Researcher: Which surface of the target does this antibody Fv cover?

Modeller: It covers a loop, the adjoining strands and nearby helix residues on a bacterial addiction module toxin of the HicA family. All structures and binding outcomes here are computed, not measured.

Researcher: The target sequence is: MPKLPHLSGAAVVKALEKLGFVKVRQSGSHVIMRRGSKGCVVPMHGEVKVGTLAGLLRQADISPDEFIAVL

The starting Fv is: VH: QVQLVQSGAEVKKPGASVKVSCKASGYTFTSHAINWMRQAPGQGLEWMGWINPNGGYTKYADKFQGRVTFTLDTSISTAYMELSRLRSDDTAVYYCARAGRTSISLDYWGQGTLVTVSS VL: DVVMTQSPLSLPVTLGQPASISCRSSQSLVRIFGDTDLHWYLQKPGQSPQLLIYKVSNRASGVPDRFSGSGSGTDFTLKISRVEAEDVGVYYCMQTQSRLATFGQGTKLEIK

Co-folded model of the target and the binder:
């Protein structure tokens, strides 16, 4: 299983946009991202903990390999 | 007005390659993925894959993996599909289509490009 | 891959009568955020396909309200309340929920 990097929330959003996700709303410190029926919530912290990143990728139905490929 | 204009019909021999262009206008090119489909004569639609003009990410249908390549020239808002090692059963009309930003449904389609592969 | 199966494959219909087209997926098209990535297209004779319905039940811009979509899980339906001559063509369902999108085989609608 590939290891996920330590990234800012902004970097996570940018990677998701490369995978075809769109910002649909920001609520406080969180950005809601959607691609069709798939989506996730990205905390806009300076560093998103690896466990949090893994969870939001599962919610968005994105494999770690797909995510790492657009970094 | 959103428009996708594809390159003209092509006739190829088996073993050759073909490259079809799809020029987009009337919207921000990098905001929408481009999907490619084909339709053999008298047959249904077949999805080939997509490319995101924001960053160039591609996904190919398993059937075409290793034979198809999607590329871009964002300076002229154009997507390309290249299919190599052509066979007679690759004879089809090839379509590009734009995906909606959030829906990812194919909301605007090119006019199609007939590719004929014959000996 | 998710296989999409349409029925009927050929649909002769009398002008002004209703029509119904079924689309079934080999896997459930279940969603986390409530939408399902199931779309319908019409390809009129000699034309490129055009989007009719996206995400099960949303009509695309300019599509008449005699077209409606419904369904969930594995079973989806496109309905035309009163068929008009301009509705002739081949109807396709498409799923974009999996990483590999797929189309149904098509349903050819003809006027009797």
């Amino acid at each position: 299983m590939p290891k996920l990097p330590h990234l800012s929330g902004a970097a996570v959003v940018k990677a998701l946009e490369k995978l075809g996700f769109v910002k649909v709303r920001q609520s406080g410190s969180h950005v809601i991202m959607r691609r069709g029926s798939k989506g996730c919530v990205v905390p806009m912290h300076g560093e998103v903990k690896v466990g949090t990143l893994a969870g939001l990728l599962r919610q968005a139905d994105i494999s770690p390999d797909e995510f790492i490929a657009v970094l | 007005q959103v428009q996708l204009v594809q390159s003209g019909a092509e006739v190829k021999k088996p073993g050759a390659s073909v490259k079809v262009s799809c020029k987009a206008s009337g919207y921000t090119f990098t905001s929408h993925a481009i999907n490619w489909m084909r339709q053999a004569p008298g047959q249904g639609l077949e999805w080939m894959g997509w490319i995101n003009p924001n960053g160039g990410y591609t996904k190919y249908a398993d059937k075409f993996q290793g034979r198809v390549t999607f590329t871009l020239d964002t300076s002229i808002s154009t997507a390309y599909m290249e299919l190599s090692r052509l066979r007679s059963d690759d004879t089809a009309v090839y379509y590009c289509a734009r995906a909606g930003r959030t829906s990812i449904s194919l909301d605007y389609w090119g006019q199609g490009t007939l590719v004929t592969v014959s000996s | 891959d998710v296989v999409m199966t349409q029925s009927p494959l050929s649909l002769p219909v009398t002008l002004g009568q209703p029509a119904s087209i079924s689309c079934r997926s080999s896997q459930s098209l279940v969603r986390i955020f409530g939408d399902t990535d199931l779309h319908w297209y019409l390809q009129k004779p000699g034309q490129s396909p055009q989007l009719l319905i996206y995400k099960v039940s949303n009509r695309a811009s300019g599509v008449p309200d005699r077209f409606s979509g419904s369904g969930s899980g594995t079973d989806f339906t496109l309905k035309i309340s009163r068929v008009e001559a301009e509705d002739v063509g081949v109807y396709y369902c498409m799923q974009t929920q999996s990483r590999l999108a797929t189309f149904g085989q098509g349903t050819k609608l003809e006027i009797k």

Modeller: H: and L: mark the binder's heavy and light chains, and target residues have no prefix. Numbering is sequential along each chain. Each round edits the baseline, the best design so far.

Researcher: The backbone of L:Gln97, in CDR-L3, hydrogen-bonds to Lys38. Is L:Q97M likely to make the binder stickier?

Modeller: No, likely far less sticky. No reliable pose emerges, so the cause is unclear.

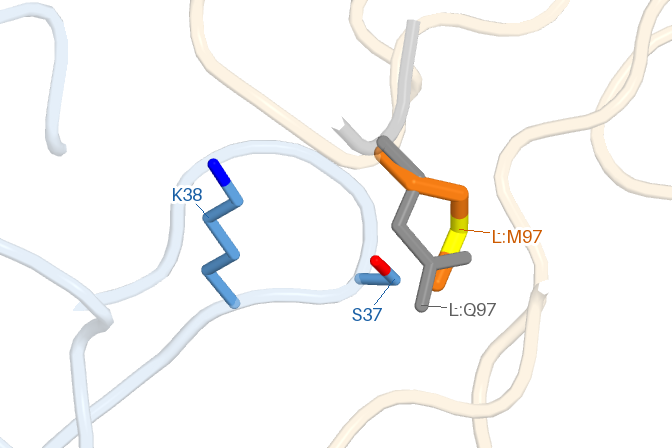
L:Q97M overlaid on the baseline pose near Ser37 and Lys38, with the old side chain gray, the new orange and target residues blue. These views use one predicted model apiece and draw its polar contacts as dashes; only those that persist from model to model count as bonds in the text.

Researcher: L:Asp37, in CDR-L1, touches Gly36 and hydrogen-bonds to Ser37's backbone and side chain. How does L:D37R look?

Modeller: Poor; predicted binding deteriorates sharply, with no dependable pose. Arginine probably cannot replace a compact hydrogen-bond acceptor against this loop.

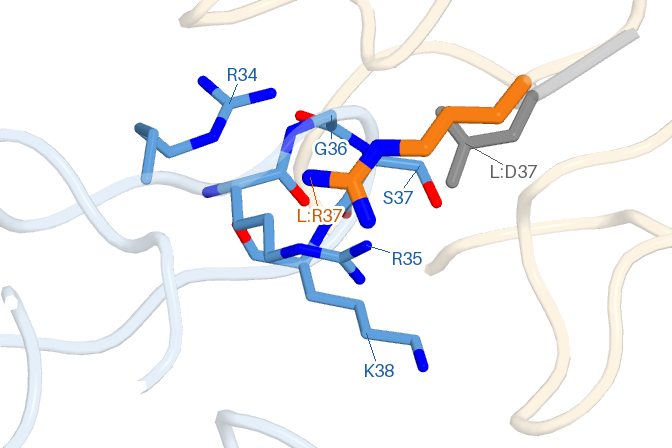
L:D37R overlaid on the baseline pose near Gly36 and Ser37.

Researcher: Back to L:Gln97 and its bond to Lys38. Give me a call on L:Q97F: keep, cut, or indifferent?

Modeller: Keep; predicted binding improves, making this the baseline. The ring only grazes Ser37 and Lys38, which hardly explains the gain.

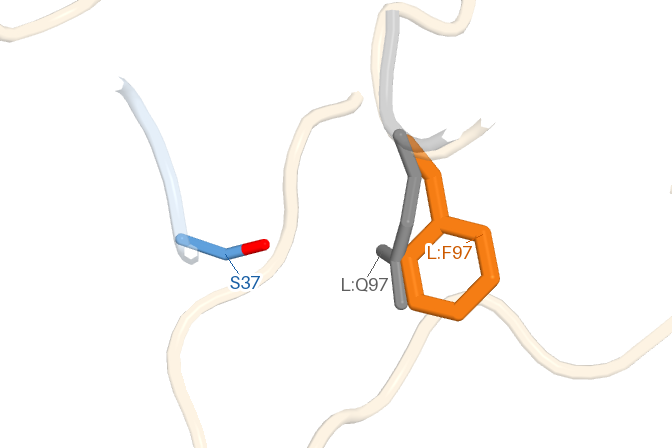
L:Q97F beside Ser37.

Researcher: L:Ile32, in CDR-L1, has no consistent target contact. Is L:I32R likely to be stickier?

Modeller: No, likely much less sticky, and its placement is uncertain. Extra positive charge may suit this basic surface poorly.

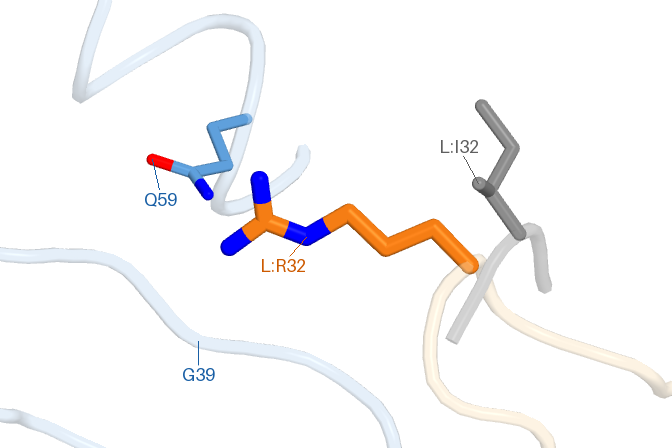
L:I32R overlaid on the baseline pose near Gly39 and Gln59.

Researcher: H:Thr102, in CDR-H3, rests on Val22 and pairs backbones with Gly36. How does H:T102Q look?

Modeller: Unremarkable, with predicted binding about unchanged, so threonine stays. Glutamine keeps both contacts and adds a hydrogen bond to Gly36's backbone, apparently worth little.

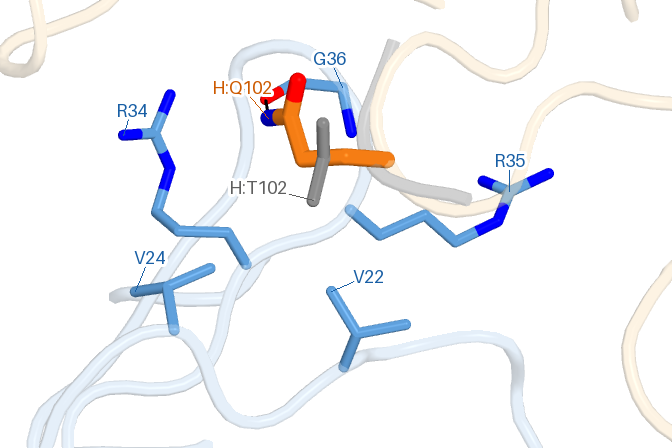
H:T102Q near Val22, Val24 and Gly36.

Researcher: L:Asp37 still touches Gly36 and bonds to Ser37. Your call on L:D37W?

Modeller: Cut; modelled binding worsens greatly, without a convincing pose. Both bulky replacements fail, suggesting that aspartate's size and hydrogen bonds matter.

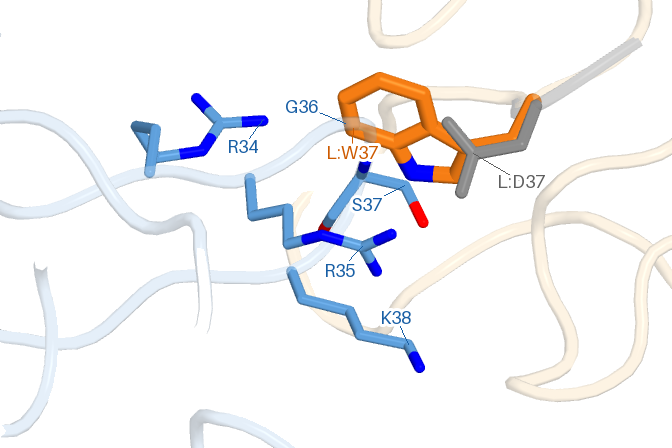
L:D37W overlaid on the baseline pose near Gly36 and Ser37.

Researcher: L:Arg31, in CDR-L1, hydrogen-bonds to Ser37 and salt-bridges Asp61, but lies against the positive Lys38. Is L:R31E likely to be stickier?

Modeller: No, likely about unchanged, so the baseline stands. Glutamate touches Ser37 and salt-bridges Lys38, while L:Phe97 settles against that lysine. Trading one charge partner for another may cancel out.

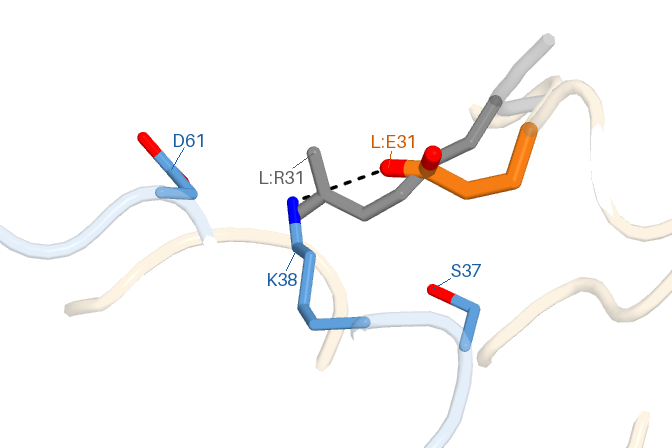
L:R31E among Ser37, Lys38 and Asp61.

Researcher: L:Phe97 just brushes Ser37 and Lys38. How does L:F97Y look?

Modeller: Poor; predicted binding deteriorates steeply, although its backbone bonds to Lys38. The added hydroxyl may be hard to accommodate, but the contacts don't show why.

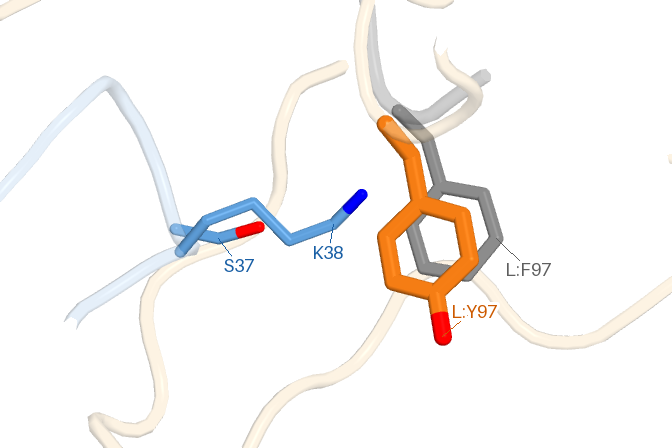
L:F97Y beside Ser37 and Lys38.

Researcher: H:Tyr57, in CDR-H2, lies on Leu19 and Val70 and hydrogen-bonds to Glu66. L:Asp35, in CDR-L1, salt-bridges Arg34 and touches Ser37. Your call on H:Y57T with L:D35R?

Modeller: Cut; predicted binding worsens greatly, leaving no trustworthy pose. Lost aromatic packing and repulsion from Arg34 are both plausible, and this round cannot separate them.

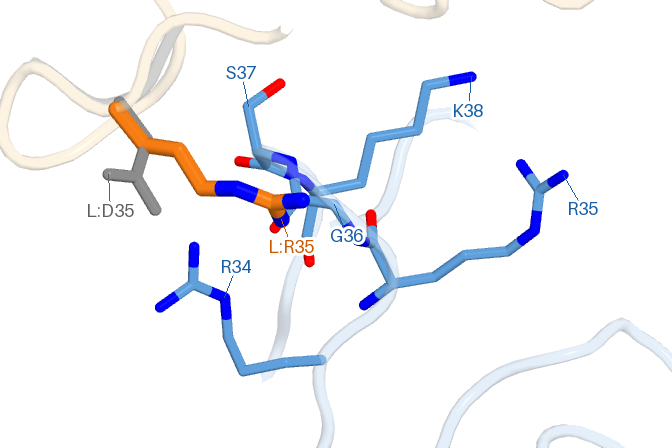
L:D35R overlaid on the baseline pose near Arg34 and Ser37.

Researcher: H:Thr102 still contacts Val22 and Gly36. Is H:T102L likely to be stickier?

Modeller: Yes, likely stickier, and it joins the baseline. Leucine keeps the backbone bond to Gly36 and reaches both Val22 and Val24. These strand valines probably suit a hydrophobic partner better than threonine or glutamine.

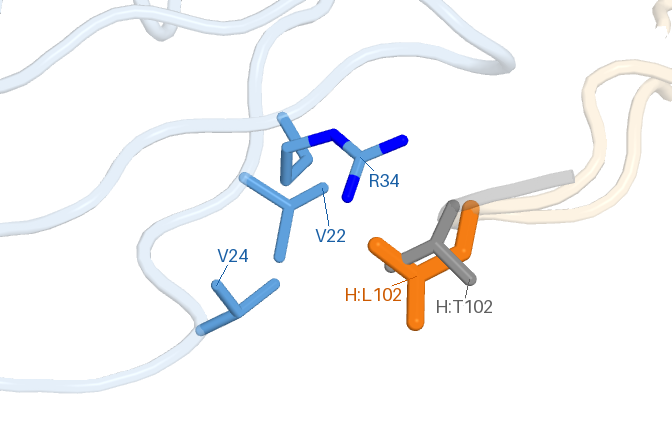
H:T102L near Val22, Val24 and Arg34.

Researcher: L:Ile32 still lacks a stable contact. How does L:I32R look on this baseline?

Modeller: Poor; computed binding again deteriorates sharply, with no settled pose. The heavy-chain gain apparently cannot offset arginine's bulk or charge here.

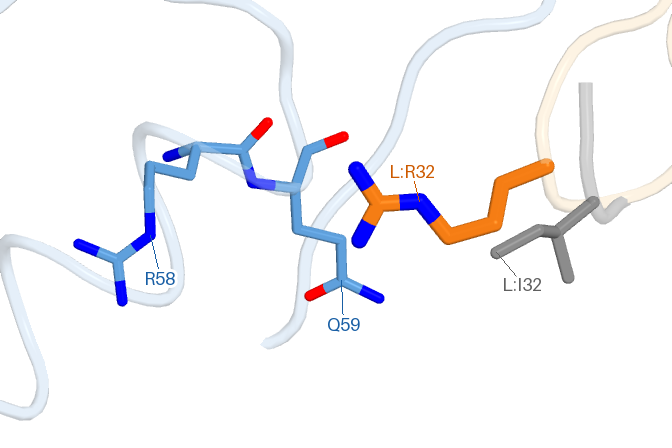
L:I32R overlaid on the baseline pose near Arg58 and Gln59.

Researcher: L:Arg31 contacts Ser37, Lys38 and Asp61, while L:Ala101, in CDR-L3, has no regular partner. Your call on L:R31G with L:A101Y?

Modeller: Keep; predicted binding improves, and both enter the baseline. Glycine scarcely reaches Ser37, tyrosine hydrogen-bonds to Arg35, and L:Phe97 packs against Lys38. H:Tyr57 loses its Glu66 bond and L:Asp37 its Gly36 contact. The new bond or reduced repulsion near Lys38 could help, but neither edit is isolated.

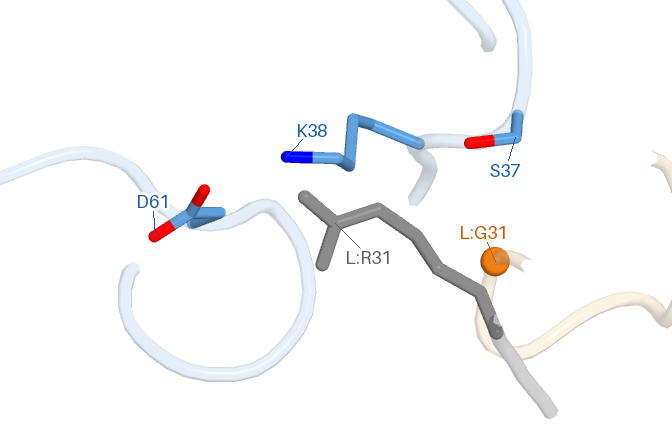
L:R31G near Ser37, Lys38 and Asp61.

Researcher: H:Asn52, in CDR-H2, hydrogen-bonds to the backbones of Glu17 and Lys18. Is H:N52M likely to be stickier?

Modeller: No, likely much the same, so asparagine stays. Methionine lies against Lys18 and Gly20, perhaps making up in packing for the lost bonds at this helix end.

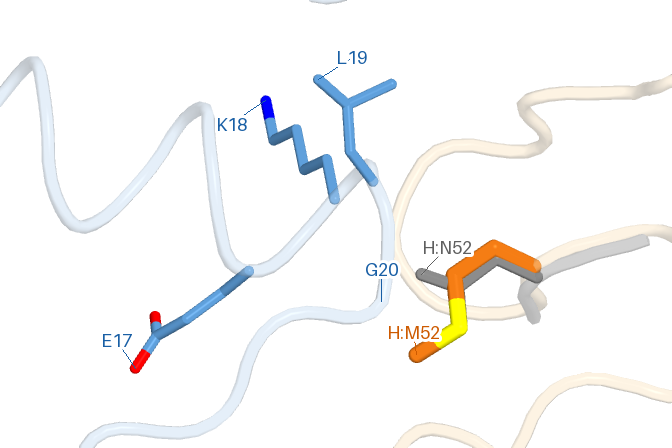
H:N52M near Glu17, Lys18 and Gly20.

Researcher: H:Ile104, in CDR-H3, sits against Arg35 and Gly36. How does H:I104T look?

Modeller: Poor; predicted binding deteriorates. Threonine keeps Arg35 but loses Gly36, although L:Asp37 regains that contact. The smaller, polar side chain probably covers the loop less well.

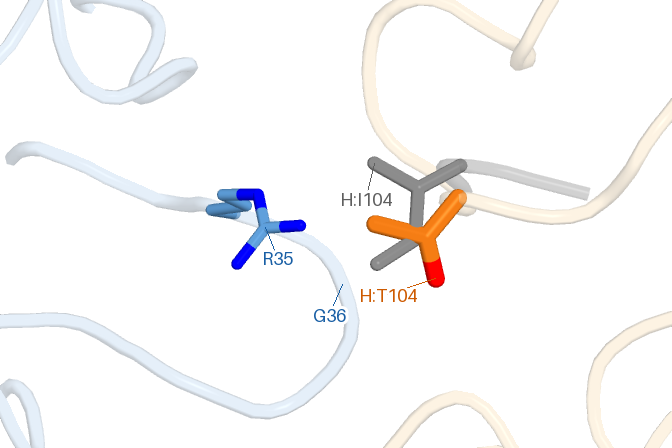
H:I104T beside Arg35 and Gly36.

Researcher: L:Lys55, in CDR-L2, makes no lasting target contact. Your call on L:K55Y?

Modeller: Indifferent; modelled binding is essentially flat, so lysine stays. Tyrosine touches Gly36 and hydrogen-bonds to its backbone, perhaps only repaying the cost of displacing water.

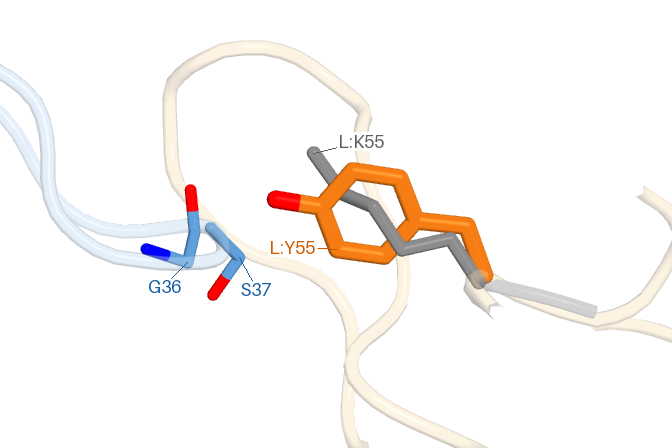
L:K55Y near Gly36 and Ser37.

Researcher: L:Ile32 now rests on Gln59. Is L:I32N likely to be stickier?

Modeller: No, likely about unchanged, and isoleucine stays. Asparagine pairs backbones with Ser37 and bonds to the backbones of Gly39 and Gln59, while L:Gly31 and L:Phe33 gain bonds to Ser37. Polarity seems tolerated, pointing to size or charge as arginine's problem.

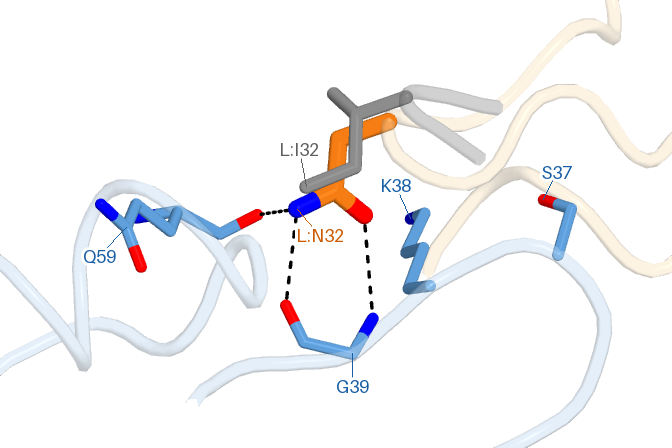
L:I32N among Ser37, Gly39 and Gln59.

Researcher: L:Arg99, in CDR-L3, salt-bridges Asp61 and Glu66 and bonds to Asp61's backbone. How does L:R99E look?

Modeller: Poor; predicted binding deteriorates. Glutamate loses those links and puts negative charge near Glu66. H:Tyr57 and H:Lys59 pick up Glu66, apparently without fully compensating.

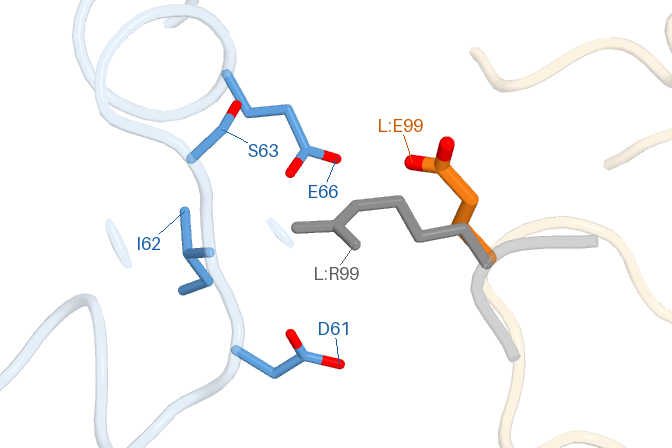
L:R99E near Asp61 and Glu66.

Researcher: L:Asp35 still pairs with Arg34 and touches Ser37. Your call on L:D35R alone?

Modeller: Cut; predicted binding worsens. Arginine retains the Ser37 contact but sits near Arg34, probably turning attraction into repulsion.

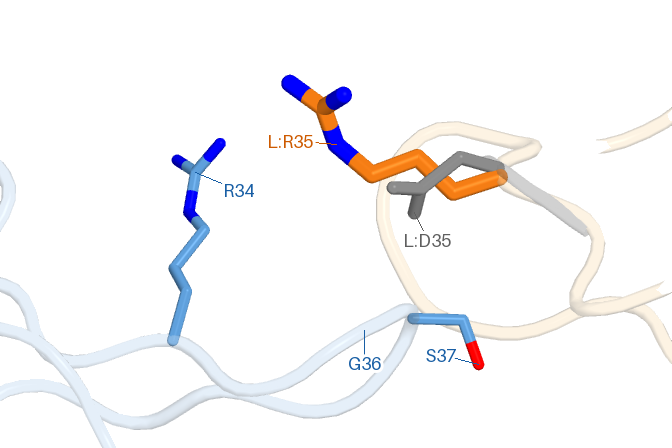
L:D35R near Arg34, Gly36 and Ser37.

Researcher: Which design comes out best?

Modeller: The one carrying H:T102L, L:R31G, L:Q97F and L:A101Y. It is predicted to bind far better than the start, with a confidently modelled interface.

Its sequence is: VH: QVQLVQSGAEVKKPGASVKVSCKASGYTFTSHAINWMRQAPGQGLEWMGWINPNGGYTKYADKFQGRVTFTLDTSISTAYMELSRLRSDDTAVYYCARAGRLSISLDYWGQGTLVTVSS VL: DVVMTQSPLSLPVTLGQPASISCRSSQSLVGIFGDTDLHWYLQKPGQSPQLLIYKVSNRASGVPDRFSGSGSGTDFTLKISRVEAEDVGVYYCMQTFSRLYTFGQGTKLEIK

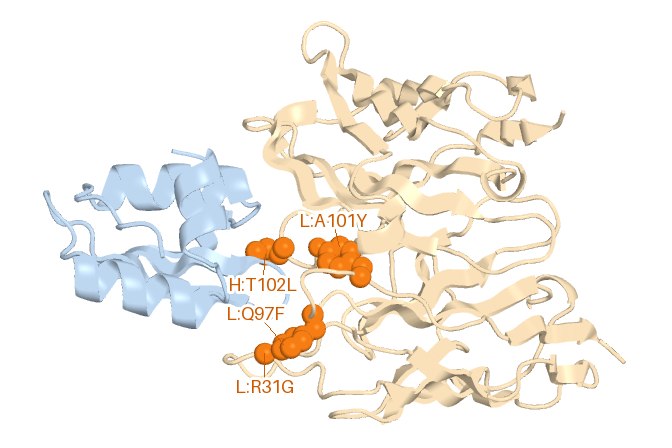
The final complex, with the target pale blue, the binder pale orange and side chains that differ from the start as orange spheres.

Researcher: What does this target want from a binder?

Modeller: The predictions favor a close fit around Arg34 through Gly39. That means small acidic side chains at L:Asp35 and L:Asp37 for Arg34 and Ser37, and hydrophobic bulk at H:Ile104 over Arg35 and Gly36. H:Leu102 suits the strand valines, and L:Phe97 is preferred beside Lys38. L:Gly31 and L:Tyr101 are favored as a pair, and the acidic Asp61 and Glu66 call for a positive partner at L:Arg99. The aromatic rings of H:Trp50, H:Tyr57 and L:Phe33 also supply packing, though no round isolates their value.

The predictions disfavor reversing the charge of L:Asp35 or L:Arg99, enlarging L:Asp37, replacing L:Ile32 with arginine or H:Ile104 with threonine, and putting methionine or tyrosine in place of L:Phe97. Extra hydrogen bonds alone often leave predicted binding flat, so matched charges and well-fitted hydrophobic side chains are the better guide.